Researcher: The target is the Por secretion system C-terminal sorting domain-containing protein from unclassified Fibrobacter.
Target sequence: MAPVLYVGYYDNSRSVGGEAMDGGYTLTKVNIDIVNLECNFDLTVGYPQFVQIEILNESGKRMLTVAARELAGEKKTNFKFKAKAFPTGKYTLKIIGEAFTAEQKFFILN
Starting binder, which is the first template: MAEEEEEFEEVEELMEEARQVLEQVRREGGSDAMFDRLFRYARLLVRAFRREGSEELYNLLVEFYNAMNEALQ

Computed backbone of the complex, before any changes:
């Protein structure tokens, strides 16, 4: 019987890209379902703003745009993406806000 | 362990070797060299899990994933 247990853990230091402006942001770790290669994370921004969220491979090439839209301020938003098409390797979650940039590294075993 | 990418002789031997690697990494801490060792065994464990999935293999793979992510900056 193949287990279908959800275990995703990827602990990278929280990152406040550049000096945070008033209101700051909070970014959780990328949680990875290692069986299905489905990933998620939470982002909260301090005020309403446009964000662009991308996954980059080790060479810095964009693999996926997770989102490009306005977020409400002070509201936690859960984002999901699929890494089934990602080769085994190191990746970067990159978030570009109006006054901040955040990055987290994570690893995919495929 | 004749072939790193495609084959391994015995799942039980693989798991025992993998556990020893994991213990060593936990004693010595993370590094690029330790990440590479973990990575090599993790690839073999993924293949073993996809062929003969078991709770023991799954739990060990989770431990490797966590250790690799801790070693990753």
């Amino acid at each position: 019987m193949a287990p279908v247990l959800y275990v995703g853990y990827y602990d990278n230091s929280r990152s406040v890209g550049g000096e945070a402006m008033d209101g700051g942001y909070t970014l959780t770790k990328v949680n990875i379902d290692i069986v299905n290669l489905e990933c998620n994370f939470d982002l909260t921004v301090g005020y309403p703003q446009f964000v662009q969220i991308e996954i980059l491979n080790e060479s810095g090439k964009r693999m996926l745009t997770v989102a490009a839209r306005e977020l409400a301020g002070e509201k936690k938003t859960n984002f999901k993406f699929k890494a089934k098409a990602f080769p085994t390797g190191k990746y970067t979650l990159k978030i570009i806000g109006e006054a901040f940039t955040a990055e987290q590294k994570f690893f995919i075993l495929n | 362990m004749a072939e790193e990418e495609e084959e391994f002789e015995e799942v039980e031997e693989l798991m025992e070797e993998a556990r020893q690697v994991l213990e060593q990494v936990r004693r010595e801490g993370g590094s690029d060299a330790m990440f590479d060792r973990l990575f090599r065994y993790a690839r073999l464990l993924v293949r073993a899990f996809r062929r003969e999935g078991s709770e023991e293999l799954y739990n060990l793979l989770v431990e490797f994933y966590n250790a690799m992510n801790e070693a990753l900056q």

Modeller: Every structure and every verdict on binding here comes from a structure prediction model; no assay has measured any of it.

Researcher: The first design carries V46N. V46 is on the binder's helix 2, where it lies against the target's L109. I'd welcome your opinion on whether V46N pushes the predicted affinity up or down.

Modeller: Up, by a large predicted margin, so N46 joins the template. N46 still rests on the target's L109, but the binder settles into a shifted pose. There the side chain of the binder's R50 hydrogen-bonds to the backbone of the target's I34 and V35, and the binder's V62 reaches I34. The gain may owe more to these new contacts than to the asparagine's own.

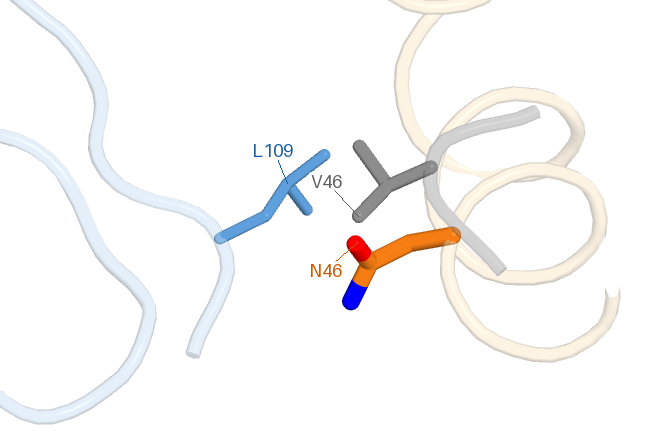
V46N in close-up, with the old side chain in gray, the new one in orange and the target's L109 in blue. Here and below, any dashes link polar atoms that lie close in one sampled model; the text counts only contacts that most of the models share.

Researcher: Next is F64H, on the binder's helix 3. F64 has no steady contact with the target. Judge the variant: does predicted binding drop?

Modeller: Yes, it drops, and the template keeps F64. H64 has no steady target contact either, so the interface doesn't explain the loss. Histidine is smaller and more polar than phenylalanine, which may suit the binder's own packing less well.

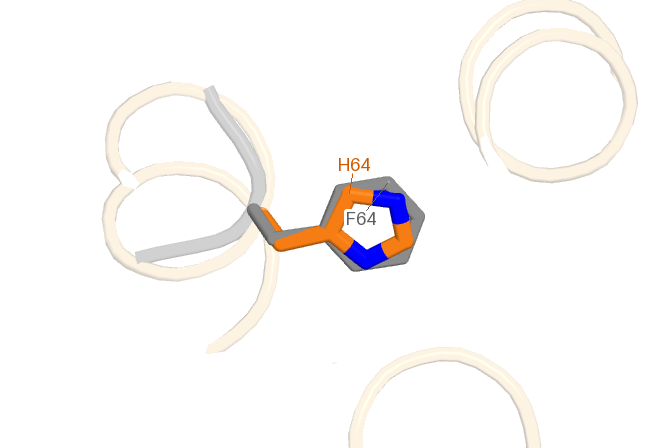
F64H in close-up, with the old binder laid onto the new pose and no target residue near enough to draw.

Researcher: Now a design with two mutations, F35W and E70G. F35, on helix 2, sits against the target's K90 and F107. E70, on helix 3, only grazes the target's K29. Rank the pair against the template: which is predicted to bind more strongly?

Modeller: Neither; they look equivalent in the predictions, and the template stays unchanged. W35 covers the same K90 and F107, as one large aromatic ring system standing in for another. G70 loses the faint contact with K29, and the binder's F39 lets go of the target's L109. With both mutations made together, their separate effects can't be told apart.

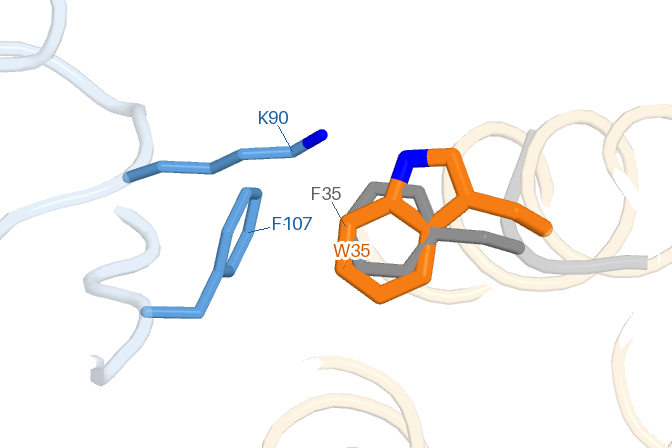
F35W in close-up beside the target's K90 and F107, with the old binder laid onto the new pose.

Researcher: L45I is a small change on helix 2, at a residue with no steady target contact. Does L45I help or hurt predicted binding?

Modeller: Hurts, so L45 stays. I45 doesn't meet the target either, and no other contact changes. The two side chains are equally greasy and differ only in shape, so the contacts leave this result unexplained.

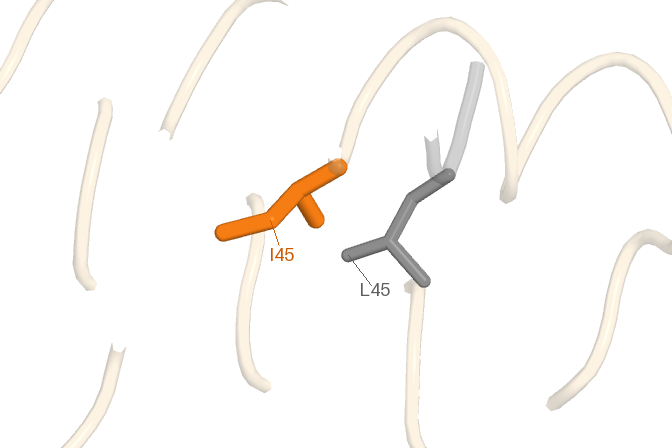
L45I in close-up, with no target residue near enough to draw.

Researcher: The next design has four mutations: F49L, Y58M, Y65F and E70K. F49 rests on the target's V35. Y58 covers the target's P3, I34 and V35. Y65 nestles against the target's I32, I34 and L109, and its side chain hydrogen-bonds to the backbone of L109. E70 is again only near K29. Tell me plainly whether this set helps or harms the binder's predicted binding.

Modeller: Harms, severely, and none of the four is kept. The model can't place this binder with confidence, so there are no new contacts to read. One plausible factor is that Y65F removes the hydroxyl, and phenylalanine's side chain can't hydrogen-bond to L109's backbone. Still, the four changed together, and none can be singled out.

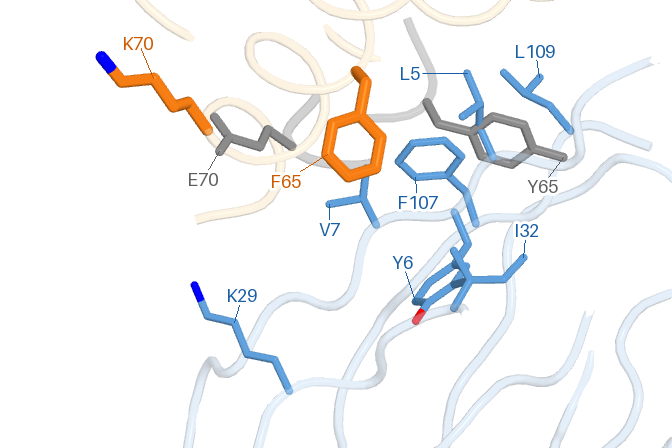
Y65F and E70K in close-up, among target residues including K29, I32, F107 and L109.

Researcher: Another group of four: D32E, A33E, N46A and N69R. D32 and A33, on helix 2, have no steady target contact. N46 lies on the target's L109. N69, on helix 3, rests on the target's F106, and its side chain hydrogen-bonds to the backbone of F107. I'd welcome your opinion on whether the set pushes predicted affinity up or down.

Modeller: Down, by a wide margin, and the template is unchanged. Once more there is no trustworthy placement to inspect. N69R puts a positive charge in a region that already holds the target's K29, so repulsion may contribute, but the blame can't be divided among the four.

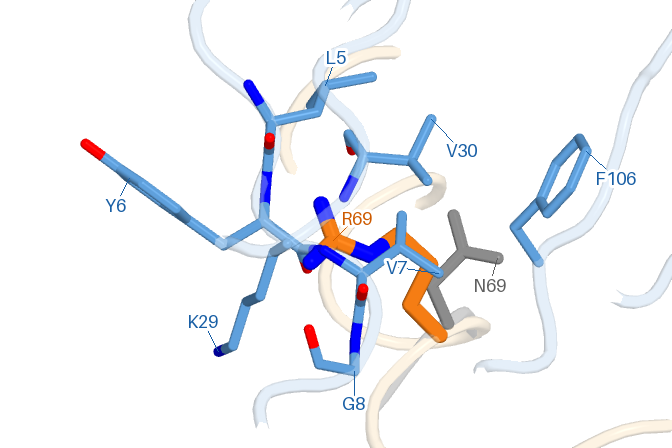
N69R in close-up, laid onto the earlier design's pose, near target residues including K29 and F106.

Researcher: This design combines A42D, R50Q, N69H and Q73Y. A42 touches the target's L109. R50's side chain hydrogen-bonds to the backbone of the target's I34 and V35, N69 has the F106 and F107 contacts just described, and Q73, in the loop after helix 3, hydrogen-bonds through its side chain to the backbone of the target's K105. Judge the variant: does predicted binding drop?

Modeller: Yes, it drops a long way, and all four original residues remain. The model finds no pose it can stand behind. A42D would set a charged group where a small nonpolar one meets a leucine, which is a likely handicap, though only one of four possible causes.

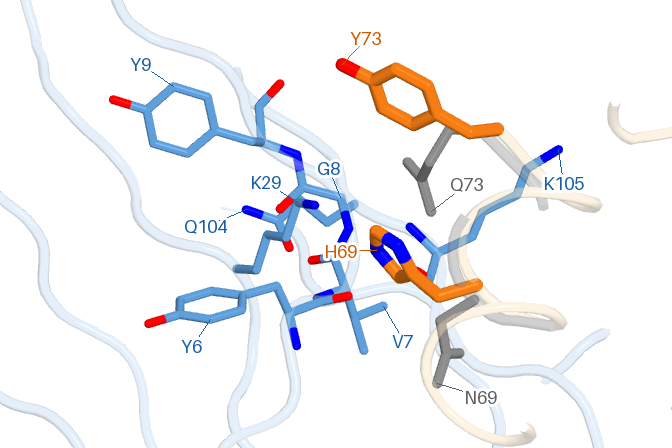
N69H and Q73Y in close-up, laid onto the earlier design's pose, near target residues including K29 and K105.

Researcher: N66R stands alone, on helix 3. N66 makes no steady contact with the target. Rank N66R against the template: which is predicted to bind the target more strongly?

Modeller: The template, so N66 stays. R66 comes only marginally close to the target's G8. Elsewhere, the binder's Y58 picks up the target's L5 while V62 loses I34. Glycine has no side chain to pair with arginine's charge, so the larger residue probably earns little here.

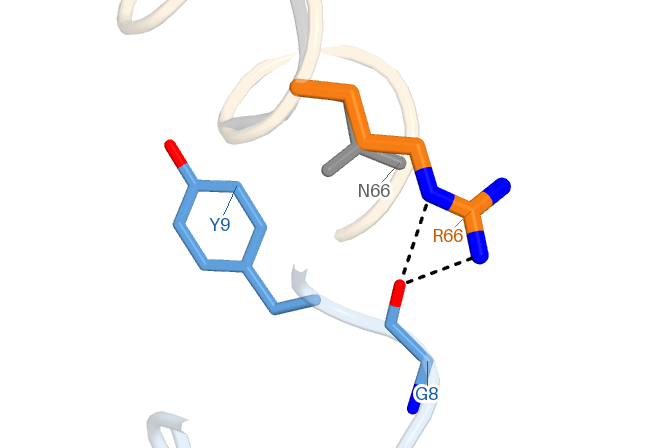
N66R in close-up near the target's G8 and Y9, with the old binder laid onto the new pose.

Researcher: Back to position 46 with N46Y. In the template, N46 lies against the target's L109. Does N46Y help or hurt predicted binding?

Modeller: Hurts, and N46 remains in the template. Y46 touches both L109 and N110 of the target, yet the pose shifts. The R50 hydrogen bonds to the backbone of I34 and V35 disappear, as does V62's contact with I34. Tyrosine's bulk may be what displaces the binder, costing more than the extra contact returns.

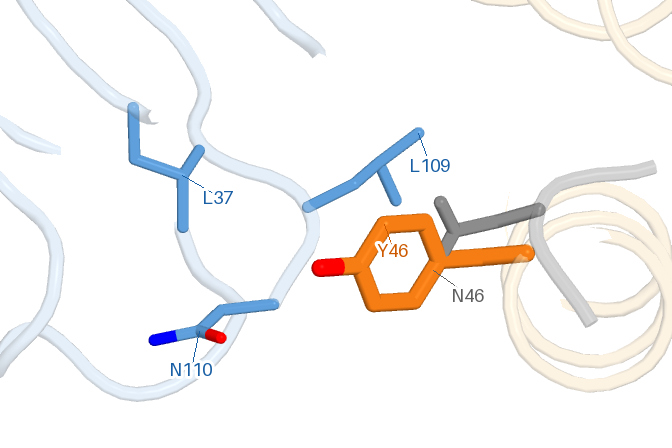
N46Y in close-up beside the target's L37, L109 and N110.

Researcher: The next design has A2P, E7D, Q20E and N69E. A2, in the leading loop, and E7 and Q20, on helix 1, have no steady target contact. N69 has its packing on the target's F106 and its side-chain hydrogen bond to F107's backbone. Tell me plainly whether the set helps or harms the binder's predicted binding.

Modeller: Helps, clearly, and all four mutations enter the template. E69 gives up the F106 and F107 contacts and forms a salt bridge with the target's K29, a natural pairing of opposite charges. Two contacts also go: F35 with K90, and V62 with I34. The salt bridge is the only new contact, but the other three mutations could still contribute.

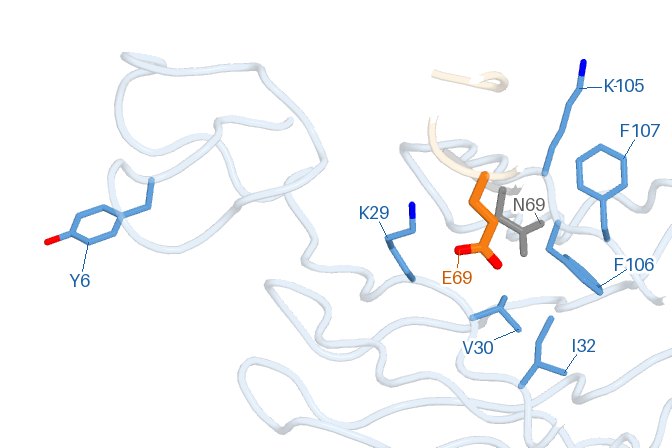
N69E in close-up, near target residues including K29, F106 and F107.

Researcher: Y65M is tried by itself. Y65 now sits against the target's I32, I34, F107 and L109, and its side chain hydrogen-bonds to L109's backbone. I'd welcome your opinion on whether Y65M pushes predicted affinity up or down.

Modeller: Down, and heavily, so Y65 stays. M65 keeps only L109. The binder's F49 and Y58 both lose the target's V35, while F35 regains K90. Methionine has neither the aromatic ring nor the hydroxyl, which likely accounts for much of the loss.

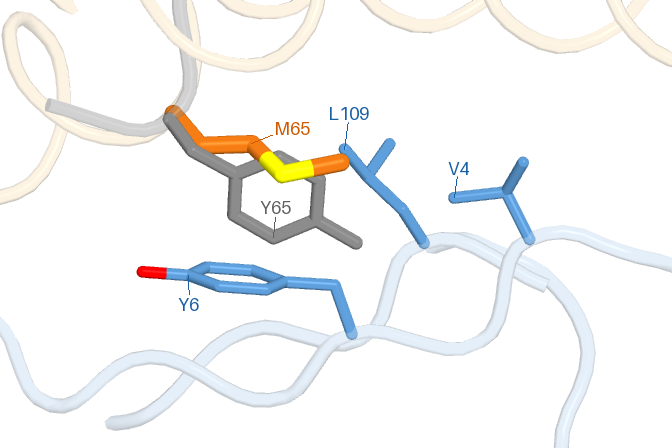
Y65M in close-up near the target's V4, Y6 and L109, with the old binder laid onto the new pose.

Researcher: Here R43Q joins Y65K. R43, on helix 2, lies along the target's T88, and Y65 has the contacts you just listed. Judge the variant: does predicted binding drop?

Modeller: Yes, sharply, and neither mutation is carried forward. The predicted placement is too uncertain to yield contacts. Lysine would bring a charge to a largely greasy patch, a probable problem, but this design doesn't separate it from R43Q.

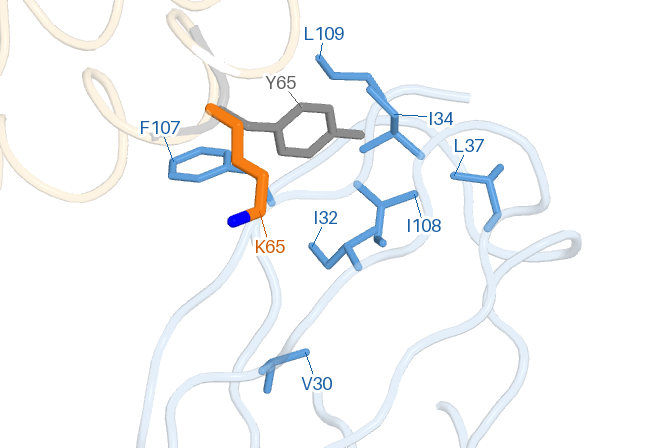
Y65K in close-up, laid onto the earlier design's pose, near target residues including I32, I34, F107 and L109.

Researcher: R43I comes alone, at the residue that touches the target's T88. Rank it against the template: which is predicted to bind more strongly?

Modeller: Neither; the two look equivalent, and the template keeps R43. I43 still covers T88, and no other contact changes. Arginine's charge seems to matter little at this spot.

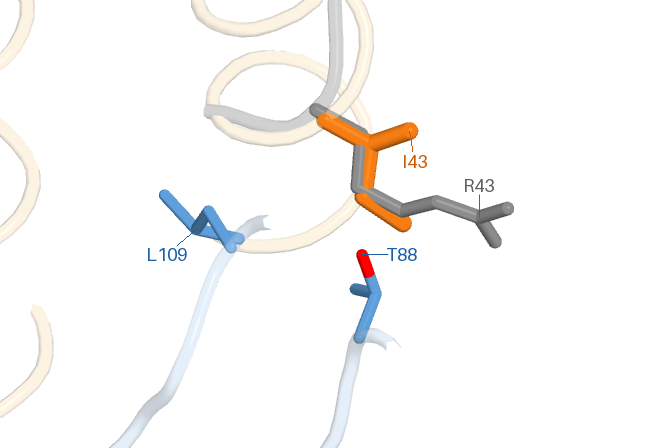
R43I in close-up beside the target's T88 and L109.

Researcher: Four mutations again: R43V, Y65K, E69Q and L72Y. R43 is on T88, Y65 has its full set of contacts, E69 holds the salt bridge to the target's K29, and L72, on helix 3, lies against the target's K105 and F107. Does this set help or hurt predicted binding?

Modeller: Hurts, by a large margin, and the template is untouched. The pose moves. V43 skims T88 and L109, K65 only brushes V7 and F107, Q69 trades the salt bridge for contact with G8 and F107, and Y72 lands on the target's D11 and N12. The binder's F35 gains Y10 and K90, and its D36 forms a salt bridge with K90, but N46 loses L109, F49 loses V35 and R50 loses its bond to I34's backbone. Swapping tyrosine for a charged lysine may weaken the hold at 65, though the mutations can't be separated.

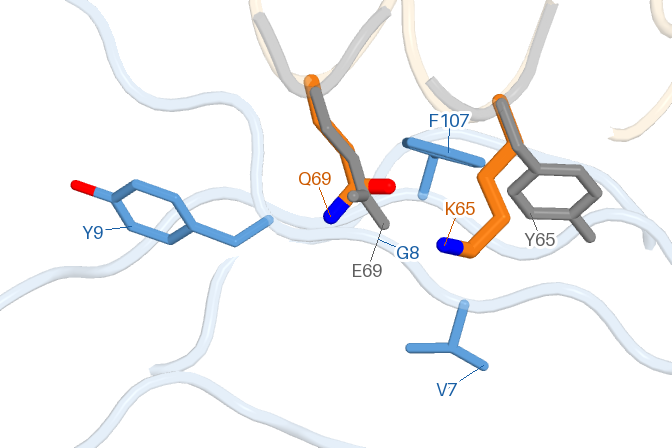
Y65K and E69Q in close-up near the target's V7, G8, Y9 and F107, with the old binder laid onto the new pose.

Researcher: Now N46K with F49Y. N46 lies on the target's L109, and its side chain also hydrogen-bonds to that residue's backbone. F49 rests on V35. Tell me plainly whether the pair helps or harms the binder's predicted binding.

Modeller: Harms, badly, and both original residues stay. Curiously, K46 and Y49 keep all of those contacts. The losses are nearby: A42 leaves L109, R43 leaves T88, and R50 drops its hydrogen bond to I34's backbone. F35 regains K90, and Y65's side chain adds a bond to F107's backbone. Both new side chains are larger, which may disturb their neighbors, but which one matters more is unknown.

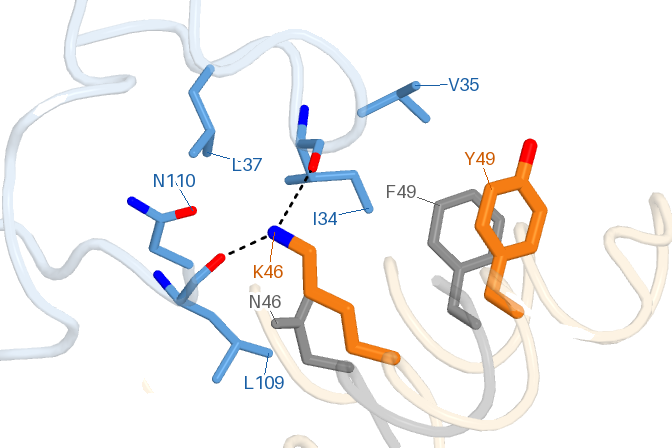
N46K and F49Y in close-up, near target residues including V35, L109 and N110.

Researcher: This design pairs L38V with V62A. L38, on helix 2, has no steady target contact, and V62, on helix 3, makes only slight contact with the target's I34. I'd welcome your opinion on whether the pair pushes predicted affinity up or down.

Modeller: Up, clearly, and both mutations enter the template. V38 still has no target contact and A62 touches I34 as lightly as before. The one gain is the binder's M68 meeting L109. That is thin evidence for a clear improvement, so the contacts don't really explain it, and the two mutations can't be ranked.

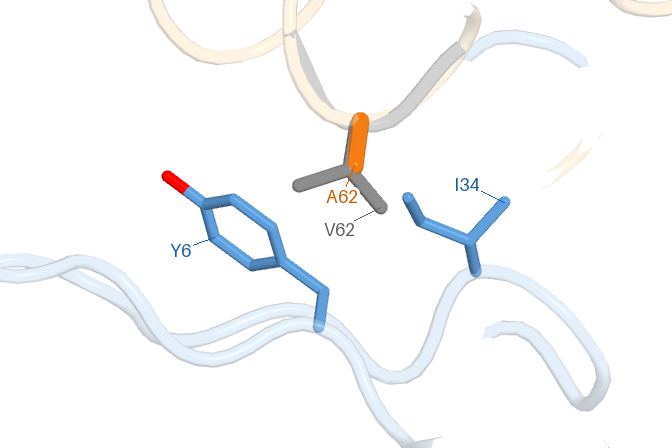
V62A in close-up near the target's Y6 and I34, with the old binder laid onto the new pose.

Researcher: Where does that leave the template?

Modeller: It is the best design overall, predicted to bind far more strongly than the start. It carries A2P, E7D, Q20E, L38V, V46N, V62A and N69E.
Final binder: MPEEEEDFEEVEELMEEAREVLEQVRREGGSDAMFDRVFRYARLLNRAFRREGSEELYNLLAEFYNAMEEALQ

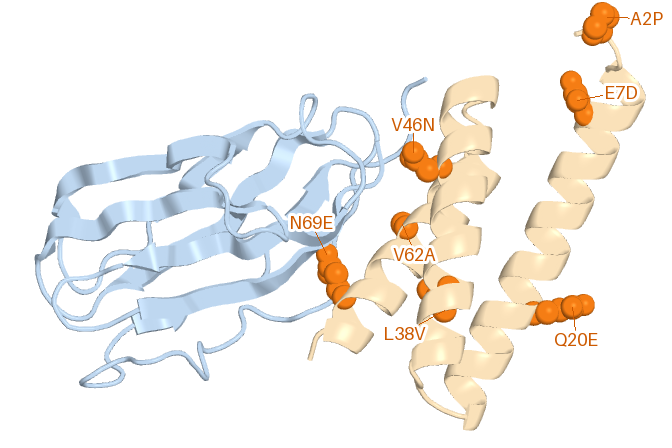
The whole final complex, with the target in pale blue, the binder in pale orange and the side chains that differ from the start as orange spheres.

Researcher: So what does this target want from a binder?

Modeller: The predictions favor a mostly greasy face on helices 2 and 3, laid over the target's I32, I34, V35, F107 and L109, with a few well-placed polar groups.

Position 65 is the clearest case. It wants tyrosine: methionine alone costs a great deal, and phenylalanine and lysine appear only in designs that fare far worse. Position 46 favors asparagine. Valine and tyrosine are each predicted weaker there, while alanine and lysine occur only in losing groups.

Near the target's K29, position 69 seems to suit an acid. Arginine, histidine and glutamine there all belong to losing groups, so that lesson is suggestive. R50 is worth keeping for its hydrogen bonds to the backbone of I34 and V35, since several weaker designs lose one or both.

Position 35 wants a large aromatic, with phenylalanine and tryptophan looking interchangeable. Position 43 accepts arginine or isoleucine against T88. F39, A42, F49, Y58, M68 and L72 supply the rest of the nonpolar cover; changes at 42, 49, 58 and 72 appear only in losing groups, so caution is wiser than a firm rule.

What to avoid, on these predictions, is bulk at 46, losing the tyrosine at 65, and arginine at 66. It also pays to leave F64 and L45 alone: neither touches the target, yet changing either one weakens predicted binding.